The binder covers a patch on an RNA recognition motif (RRM) domain from a bony vertebrate, formed by two helices, a short stretch of strand and the neighboring loops. The patch mixes aromatic and aliphatic side chains with polar groups.

The target sequence is: LASTIVQVTNLSSAVSSEQMRTLFAFLGDIEELRLYPPDNTPLSFSSKVCYVKYREPSSVGVAQHLTNTVFIDRALIVVPCFLQPTVL

The starting binder, an 88-residue miniprotein, is: SISEKDKKKIIEILKIIREMYKKGEISKEELKKFVKELKKISDSLASRLIKRLIKKIMKEIKKAYKGEDFDVEVFILQLNVLMDIIEQ

Predicted structure:
């Protein structure tokens, strides 16, 4: 089973869904993107998590090149997500 | 894959573009020249992924000097990840 989803962690609380979409759409065709907490939620956490579902599994490998890239104030962690999350 | 000559030329151009945007010292004439050079190299590349990513970068550059919405921080990340992919 090849995953089509990446989990992106260690995200600044200042990141927006638009920024995530612009960045990750560069690397492949996005089917769905979910940022937690969503935009317009009062910030109460020090970090965010994003799930990106790509159309092609090969995009997951390409997206992993973003791991250790500093975005805003911390390095991204991009890993394949093999769970079948109900939220996507 | 990509020849060493083409790799070096693409990375040289991308680094110069990155420094322009980091410093905010943007030369429209040099950007037009670099877009032309990138297109020429891209048209002859065998790598479908790298060709596609270069085309996306050229589109982002055009957005910037047309005054469209442009996130410089995300653009610099796009440049960094493209160079990482090419250097593999």
């Amino acid at each position: 089973l090849a995953s089509t989803i990446v989990q992106v962690t260690n995200l600044s609380s200042a990141v927006s869904s638009e920024q995530m979409r612009t960045l990750f759409a560069f690397l492949g065709d996005i089917e769905e993107l979910r940022l937690y907490p969503p935009d317009n939620t009062p910030l109460s956490f020090s970090s965010k998590v994003c799930y990106v579902k790509y159309r092609e599994p090969s995009s997951v490998g390409v997206a992993q090149h973003l791991t250790n890239t500093v975005f805003i104030d911390r390095a991204l962690i991009v890993v394949p997500c093999f769970l079948q999350p109900t939220v996507l | 894959s990509i020849s060493e000559k083409d790799k070096k030329k693409i990375i040289e151009i991308l680094k110069i573009i990155r420094e322009m945007y980091k410093k905010g010292e943007i030369s429209k004439e040099e950007l037009k020249k670099f877009v032309k050079e990138l297109k020429k190299i891209s048209d002859s590349l065998a790598s479908r992924l790298i060709k596609r990513l270069i085309k996306k970068i050229m589109k982002e550059i055009k957005k910037a000097y047309k005054g469209e919405d442009f996130d410089v921080e995300v653009f610099i990340l796009q440049l960094n990840v493209l160079m990482d992919i090419i250097e593999q």

The binder's third and fourth helices face the target. Each variant changes the current lead, the best design so far, and is compared with it. All structures and binding effects here come from computation, not experiment.

## Positions 82 and 88

Binder Leu82 rests against target Phe26, and Gln88 against target His65. Is L82F+Q88N predicted to bind more weakly than the starting design, or more strongly? More strongly, the prediction says, and it becomes the current lead.

Phe82 keeps the Phe26 contact, while Asn88 only grazes His65. Binder Arg52 replaces Lys56 in hydrogen bonding to the target backbone at Ala25 and Phe26, and also reaches Gly28. Pairing aromatic rings may help, though neither change is tested alone.

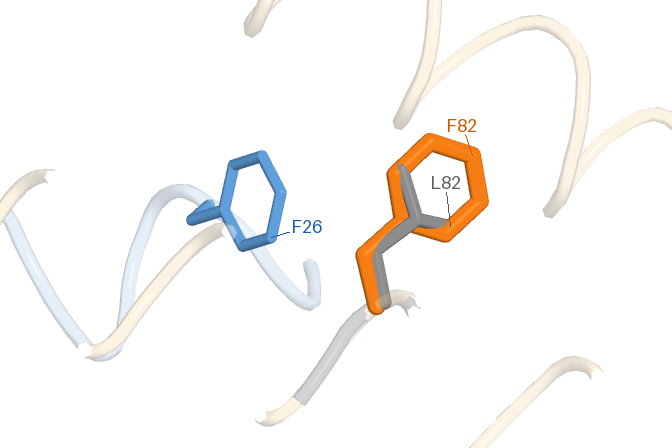
L82F beside target Phe26, with the old side chain in gray, the new one in orange and target residues in blue. Only one of the repeated predictions is pictured each time, with dashes for its possible hydrogen bonds; the text follows the consensus of the predictions, so the two can differ.

## Positions 49 and 53

Binder Leu49 touches target Val62, and Leu53 touches target Phe26. Is L49M+L53V expected to be a poorer binder than the current lead? Yes, it is predicted to be far poorer.

Both contacts survive, but binder Arg52 loses its bond to Phe26, and Glu73 leaves target Phe71 and Ile72. The shorter valine may fit less snugly, shifting the binder.

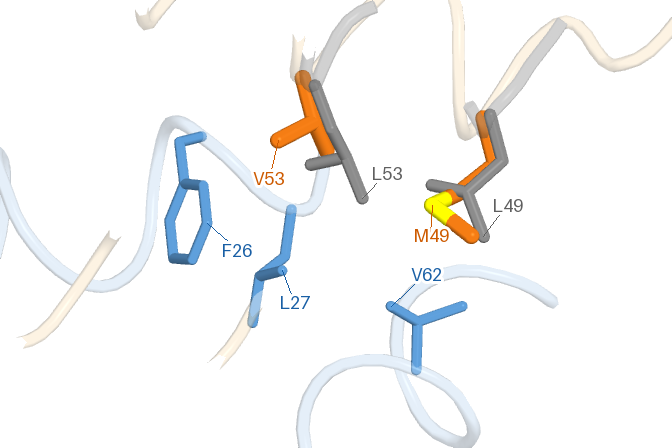
L49M+L53V with target Phe26, Leu27 and Val62.

## Positions 78 and 84

Binder Gln78 lies against target Phe26 and hydrogen bonds to the backbone of target Thr22, while Asp84 bonds to target His65. Is Q78W+D84Q likely to hurt the interaction? Yes, the modelled binding suffers badly.

Trp78 keeps both contacts and Gln84 bonds to the His65 backbone, but binder Arg52 loses its backbone bonds. Tryptophan's bulk may crowd the area around Phe26.

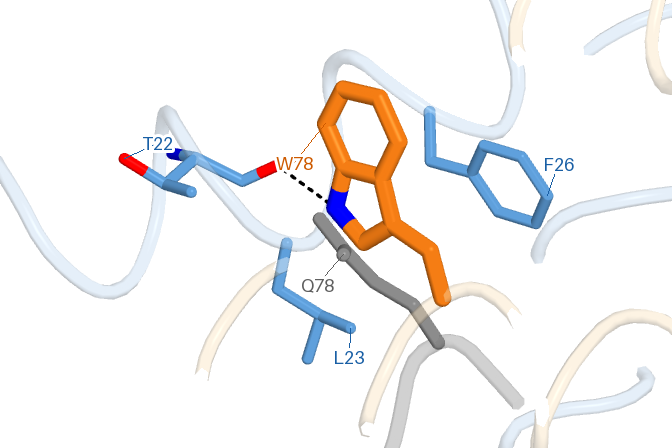
Q78W with target Thr22, Leu23 and Phe26.

## Positions 77 and 84

Binder Leu77 sits among target Leu23, Thr69 and Phe71, and Asp84 bonds to target His65. Should we expect L77A+D84V to leave binding intact, or change it? Predicted binding stays about the same, so the current lead stands.

Ala77 reaches only Leu23, and Val84 leans on His65 without a hydrogen bond. Leucine's extra reach and aspartate's bond both seem dispensable, unless the changes offset each other.

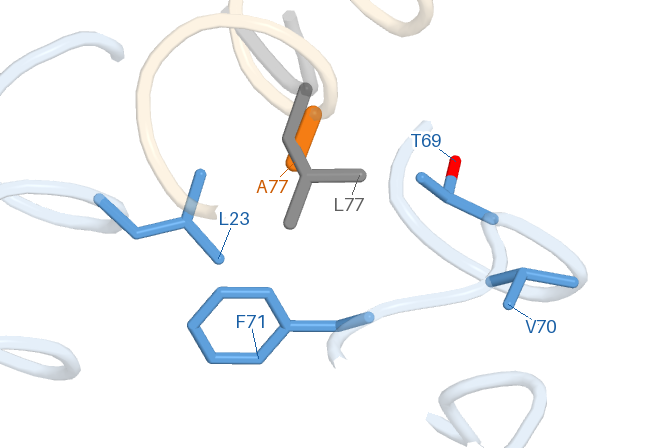
L77A with target Leu23, Thr69, Val70 and Phe71.

## Positions 56 and 77

Binder Lys56 lies along target Phe26, and Leu77 meets target Leu23, Thr69 and Phe71. Would K56R+L77K be expected to bind more weakly or more strongly? Much more weakly, the prediction says.

The variant has no reliable bound arrangement, so there are no contacts to read. Lys77 is a plausible cause, since it would put a charge among largely nonpolar side chains.

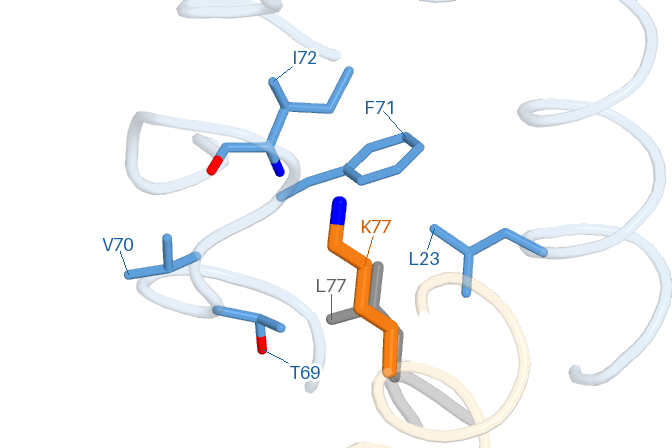
L77K, overlaid on the current lead's pose, with target Leu23, Thr69, Val70, Phe71 and Ile72.

## Positions 53 and 82

Binder Leu53 and Phe82 both press against target Phe26. Is L53N+F82Y modelled as a poorer binder? Yes, far poorer by prediction.

It remains unclear how this variant would sit on the target. Both changes add polar groups beside the Phe26 ring, where shedding their water could be costly.

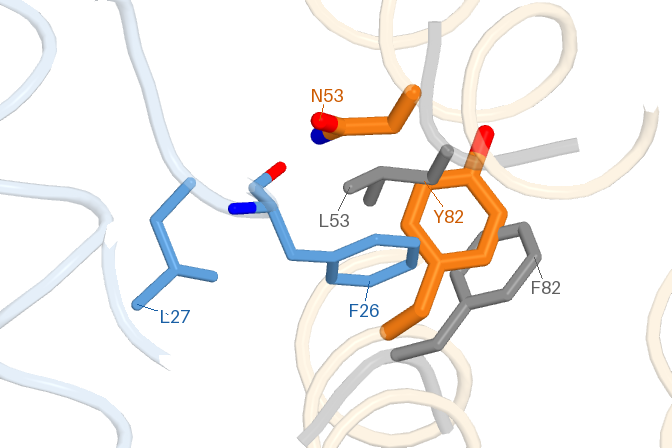
L53N+F82Y with target Phe26 and Leu27.

## Positions 49 and 73

Binder Leu49 contacts target Val62. Glu73 touches target Phe71 and Ile72 and hydrogen bonds to the Ile72 backbone. Is L49I+E73R likely to hurt the interaction? Yes, the predicted loss is large.

Ile49 still meets Val62, and Arg73 touches both of glutamate's neighbors but makes no backbone bond. The reversed charge or isoleucine's branching could be responsible; the contacts do not say which.

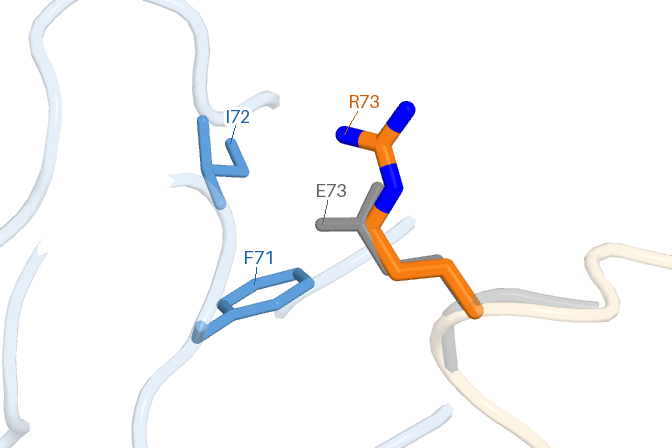
E73R with target Phe71 and Ile72.

## Positions 73 and 77

Binder Glu73 touches target Phe71 and Ile72, bonding to the latter's backbone, and Leu77 contacts target Leu23, Thr69 and Phe71. Should we expect E73D+L77A to leave binding intact, or change it? The prediction is a change for the better, and this becomes the current lead.

Asp73 touches Phe71 and Ile72 without the hydrogen bond, and Ala77 meets only Leu23. Binder Arg52 gives up its backbone bonds and now lies against target Gly28, with a salt bridge to target Asp29. Despite the lost contacts, two shorter side chains may let the fourth helix settle more comfortably.

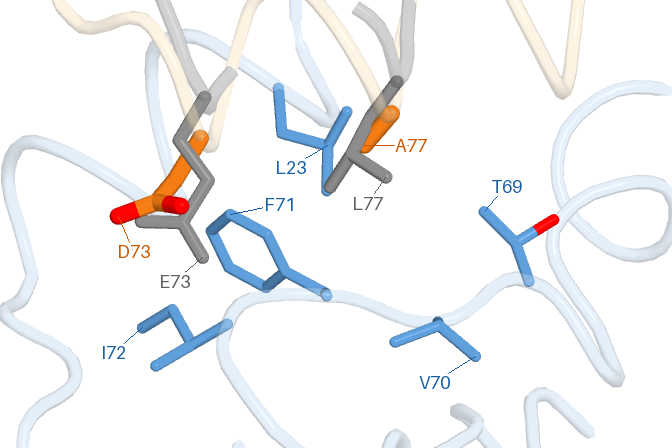
E73D+L77A with target Leu23, Thr69, Val70, Phe71 and Ile72.

## Positions 53 and 84

Binder Leu53 rests on target Phe26, and Asp84 bonds to target His65. Is L53E+D84E predicted to bind more weakly or more strongly? Far more weakly, as modelled.

Glu53 makes no lasting contact, binder Glu60 meets Phe26 instead, and Glu84 merely touches His65. The binder also loses its Leu49 contact, Arg52 salt bridge and Gln78 hydrogen bond. A negative charge beside the ring probably displaces the third helix.

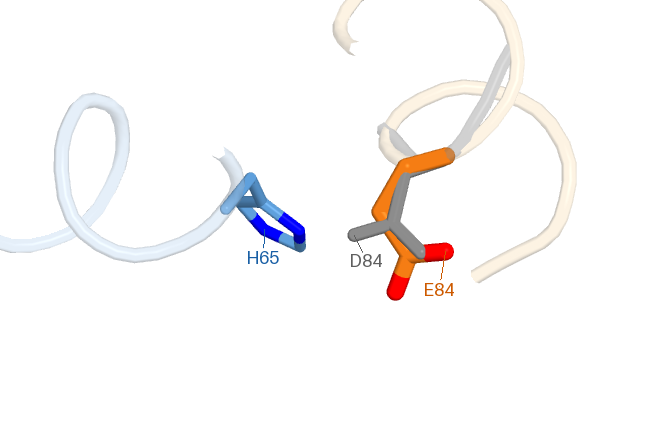
D84E with target His65.

## Positions 77 and 87

Binder Ala77 touches target Leu23, while Glu87 has no consistent partner. Is A77L+E87Q predicted to be a poorer binder? Yes, its computed binding is weaker.

Leu77 regains target Thr69 and Phe71, and binder Arg52 recovers its backbone bonds, but Asp73 loses target Phe71 and Ile72. Since Gln87 also stays clear of the target, the likelier cause is leucine keeping Asp73 from its neighbors.

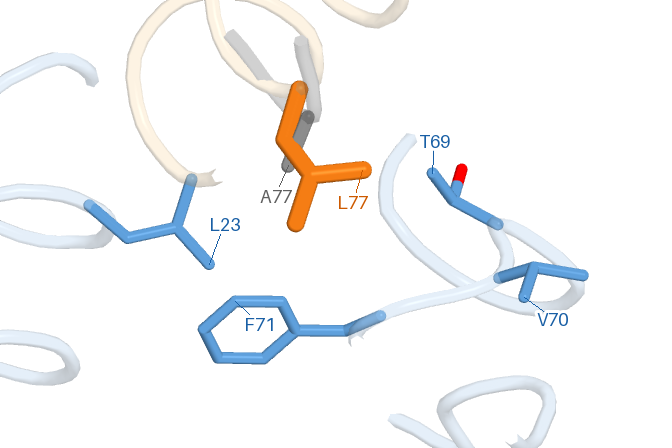
A77L with target Leu23, Thr69, Val70 and Phe71.

## Positions 52 and 85

Binder Arg52 touches target Gly28 and pairs with Asp29, while Ile85 contacts target His65. Is R52F+I85L likely to hurt the interaction? Yes, it is expected to.

Phe52 only brushes target Phe26, and Leu85 adds target Val62 to its His65 contact as binder Leu49 loses Val62. Phenylalanine cannot make polar bonds to this loop, which may be part of the cost.

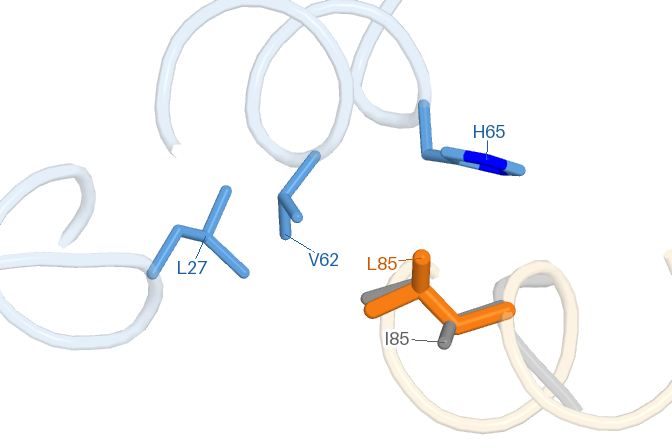
I85L with target Leu27, Val62 and His65.

## Positions 53 and 74

Binder Leu53 meets target Phe26, and Val74 nestles among target Gln19, Thr22, Leu23 and Phe71. Should we expect L53S+V74I to leave binding intact, or change it? Predicted binding changes sharply for the worse.

Both new residues keep those neighbors, but binder Leu49 loses target Val62. Serine may cover too little of the ring, or isoleucine may overfill valine's space.

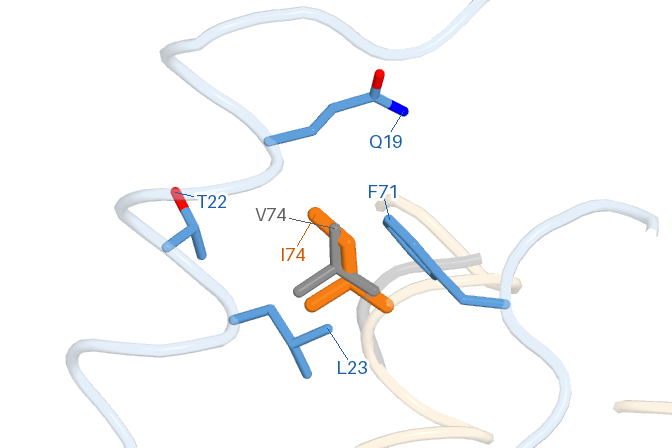
V74I with target Gln19, Thr22, Leu23 and Phe71.

## Positions 49 and 77

Binder Leu49 touches target Val62, and Ala77 touches target Leu23. Would L49Y+A77Q be expected to bind more weakly or more strongly? More weakly, according to the prediction.

Tyr49 keeps Val62 and adds target Leu27, bonding to its backbone. Gln77 adds target Phe71 and bonds to Thr69, and binder Ile85 reaches Val62. Yet Asp73 loses Phe71, again suggesting that a larger residue at 77 gets in its way.

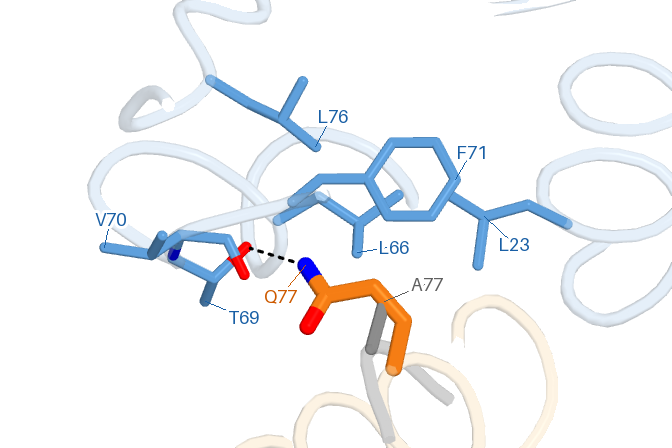
A77Q with target Leu23, Leu66, Thr69, Val70, Phe71 and Leu76.

## Positions 73 and 82

Binder Asp73 contacts target Phe71 and Ile72, and Phe82 contacts target Phe26. Is D73E+F82M expected to be a poorer binder? No, it is predicted to be equivalent, and the current lead stays.

Glu73 loses Phe71 but bonds to the Ile72 backbone, while Met82 stays against Phe26. A sizable nonpolar side chain at 82 seems sufficient, aromatic or not.

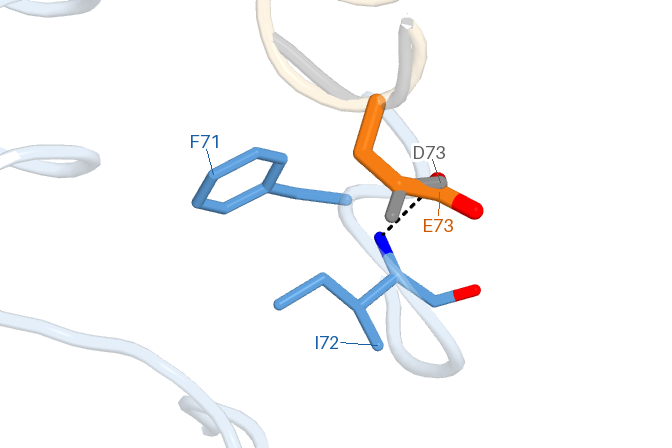
D73E with target Phe71 and Ile72.

## Positions 52 and 56

Binder Arg52 touches target Gly28 and pairs with Asp29, and Lys56 lies along target Phe26. Is R52H+K56Q likely to hurt the interaction? No, the modelled binding is about the same, and neither change is kept.

His52 bonds to the Phe26 backbone, Gln56 keeps the Phe26 contact, and binder Gln78 loses its bond to target Thr22. The salt bridge appears replaceable, perhaps by another polar link.

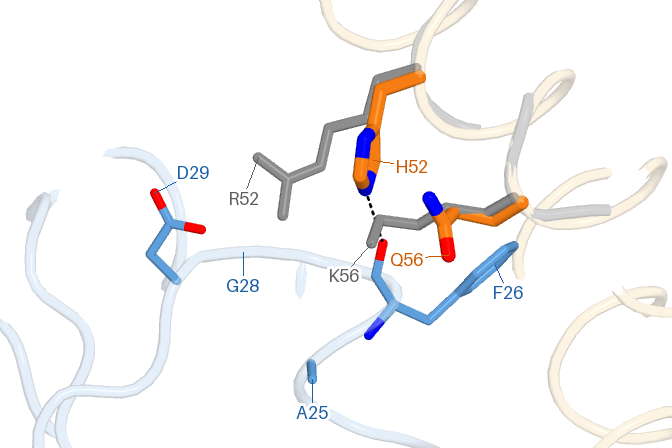
R52H+K56Q with target Ala25, Phe26, Gly28 and Asp29.

## Positions 73 and 78

Binder Asp73 touches target Phe71 and Ile72, while Gln78 touches target Phe26 and bonds to the Thr22 backbone. Should we expect D73Q+Q78M to leave binding intact, or change it? It is predicted to stay intact, so the current lead remains.

Gln73 keeps only Ile72, and Met78 lies against Thr22 and Phe26. Methionine is close to glutamine in size, and its nonpolar contact may make up for the hydrogen bond.

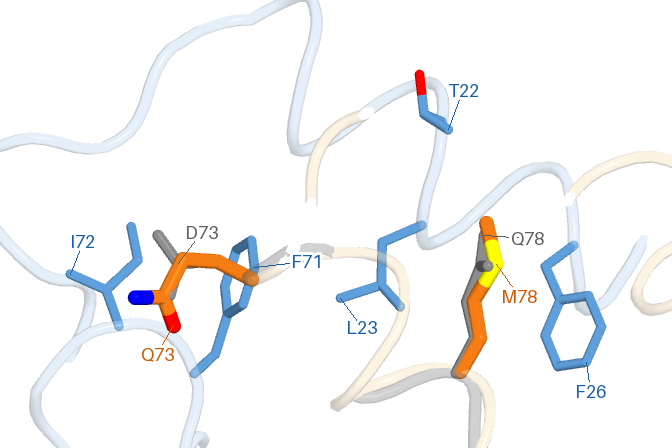
D73Q+Q78M with target Thr22, Leu23, Phe26, Phe71 and Ile72.

## Positions 53 and 56

Binder Leu53 and Lys56 both touch target Phe26. Is L53Q+K56R predicted to bind more weakly or more strongly? Probably neither: the prediction is roughly equal, and the current lead holds.

Both still touch Phe26, with Gln53 bonding to its backbone and Arg56 to that of target Ala25. Glutamine may be long enough to cover the ring while remaining uncharged. Tolerance of Arg56 here also points toward Lys77 as the earlier problem in K56R+L77K.

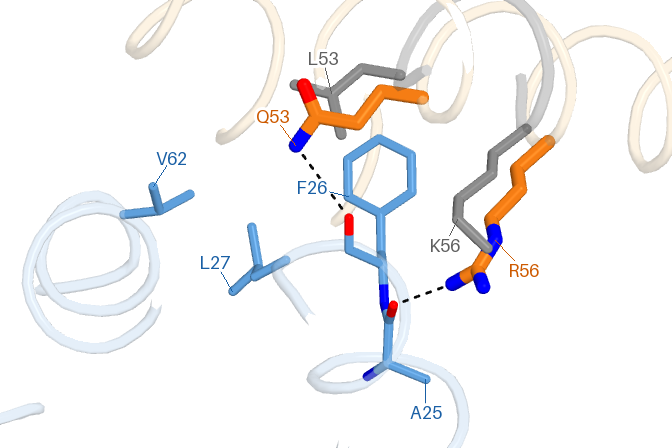
L53Q+K56R with target Ala25, Phe26, Leu27 and Val62.

## Positions 73 and 77 again

Binder Asp73 contacts target Phe71 and Ile72, and Ala77 contacts target Leu23. Is D73N+A77N modelled as a poorer binder? Yes, much poorer in the prediction.

Asn77 reaches Leu23 and Phe71, while Asn73 only skims Phe71. Binder Arg52 regains its backbone bonds, evidently no guide to the outcome. A larger, polar residue at 77 may both crowd position 73 and bury an unpaired amide.

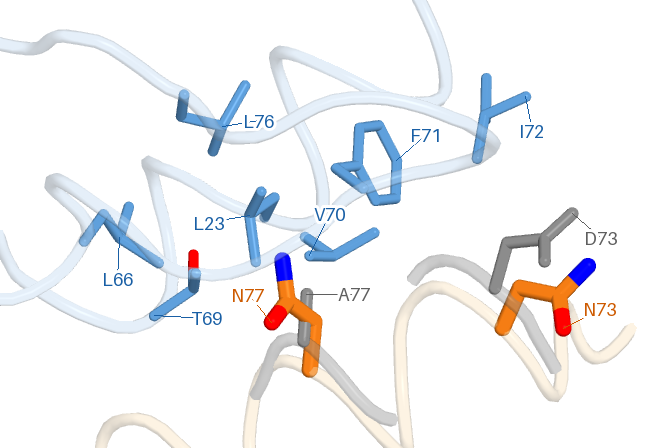
D73N+A77N with target Leu23, Leu66, Thr69, Val70, Phe71, Ile72 and Leu76.

## Positions 53 and 84 again

Binder Leu53 rests on target Phe26, and Asp84 bonds to target His65. Is L53E+D84N likely to hurt the interaction? Yes, predicted binding weakens.

Asn84 bonds to the side chain and backbone of His65, and binder Asp71 rests against target Gln19. But Glu53 again leaves Phe26 to binder Glu60, and Leu49, Arg52 and Gln78 suffer the same losses as with L53E+D84E. That repetition implicates Glu53, while the smaller drop suggests asparagine suits 84 better than glutamate.

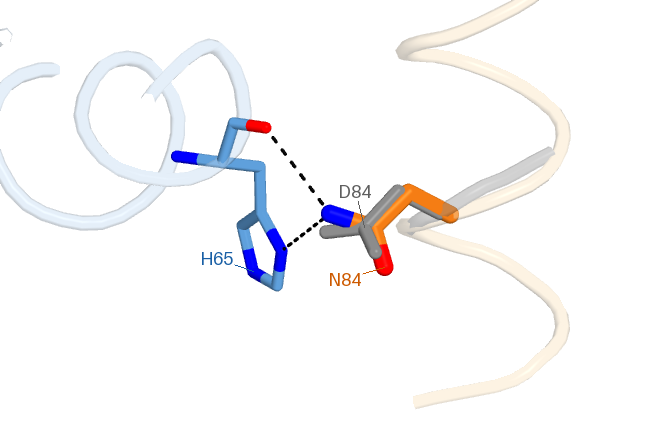
D84N with target His65.

## What this target wants

The best design carries L82F+Q88N and E73D+L77A. It is predicted to bind far better than the starting design, with a confidently modelled interface.

Its sequence is: SISEKDKKKIIEILKIIREMYKKGEISKEELKKFVKELKKISDSLASRLIKRLIKKIMKEIKKAYKGEDFDVDVFIAQLNVFMDIIEN

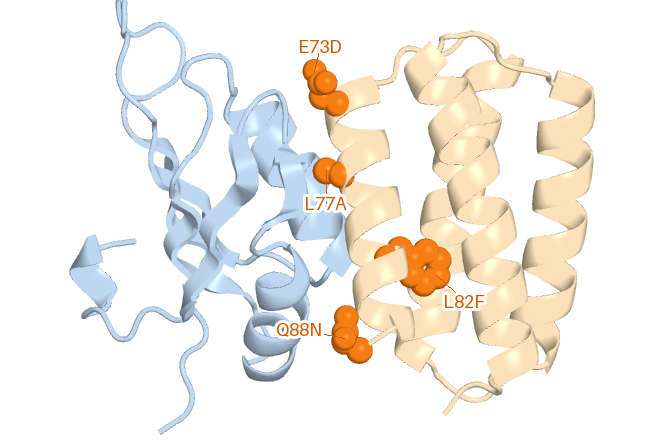
The final complex, with the target in pale blue, the binder in pale orange and side chains that differ from the start as orange spheres.

Because changes come in pairs, preferences at single positions are inferences. The predictions favor surrounding target Phe26 with binder Leu53, Lys56, Ile57, Gln78, Val81 and Phe82. Position 53 appears to need an uncharged side chain with reach, leucine or glutamine, and methionine seems acceptable at 78 or 82.

Near target Leu23 and Phe71, they favor compact residues: Val74, Ala77 and Asp73, although glutamate or glutamine can serve at 73. Binder Leu49 meets target Val62, and Val81, Asp84 and Ile85 cover target His65. At the loop holding target Gly28 and Asp29, a polar arginine or histidine suits position 52.

The predictions argue against short or negatively charged residues at 53 and anything larger than alanine at 77 alongside Asp73. Lys77, Arg73 and Trp78 are also suspect. On this surface, a comfortable fit appears to matter more than extra contacts or hydrogen bonds.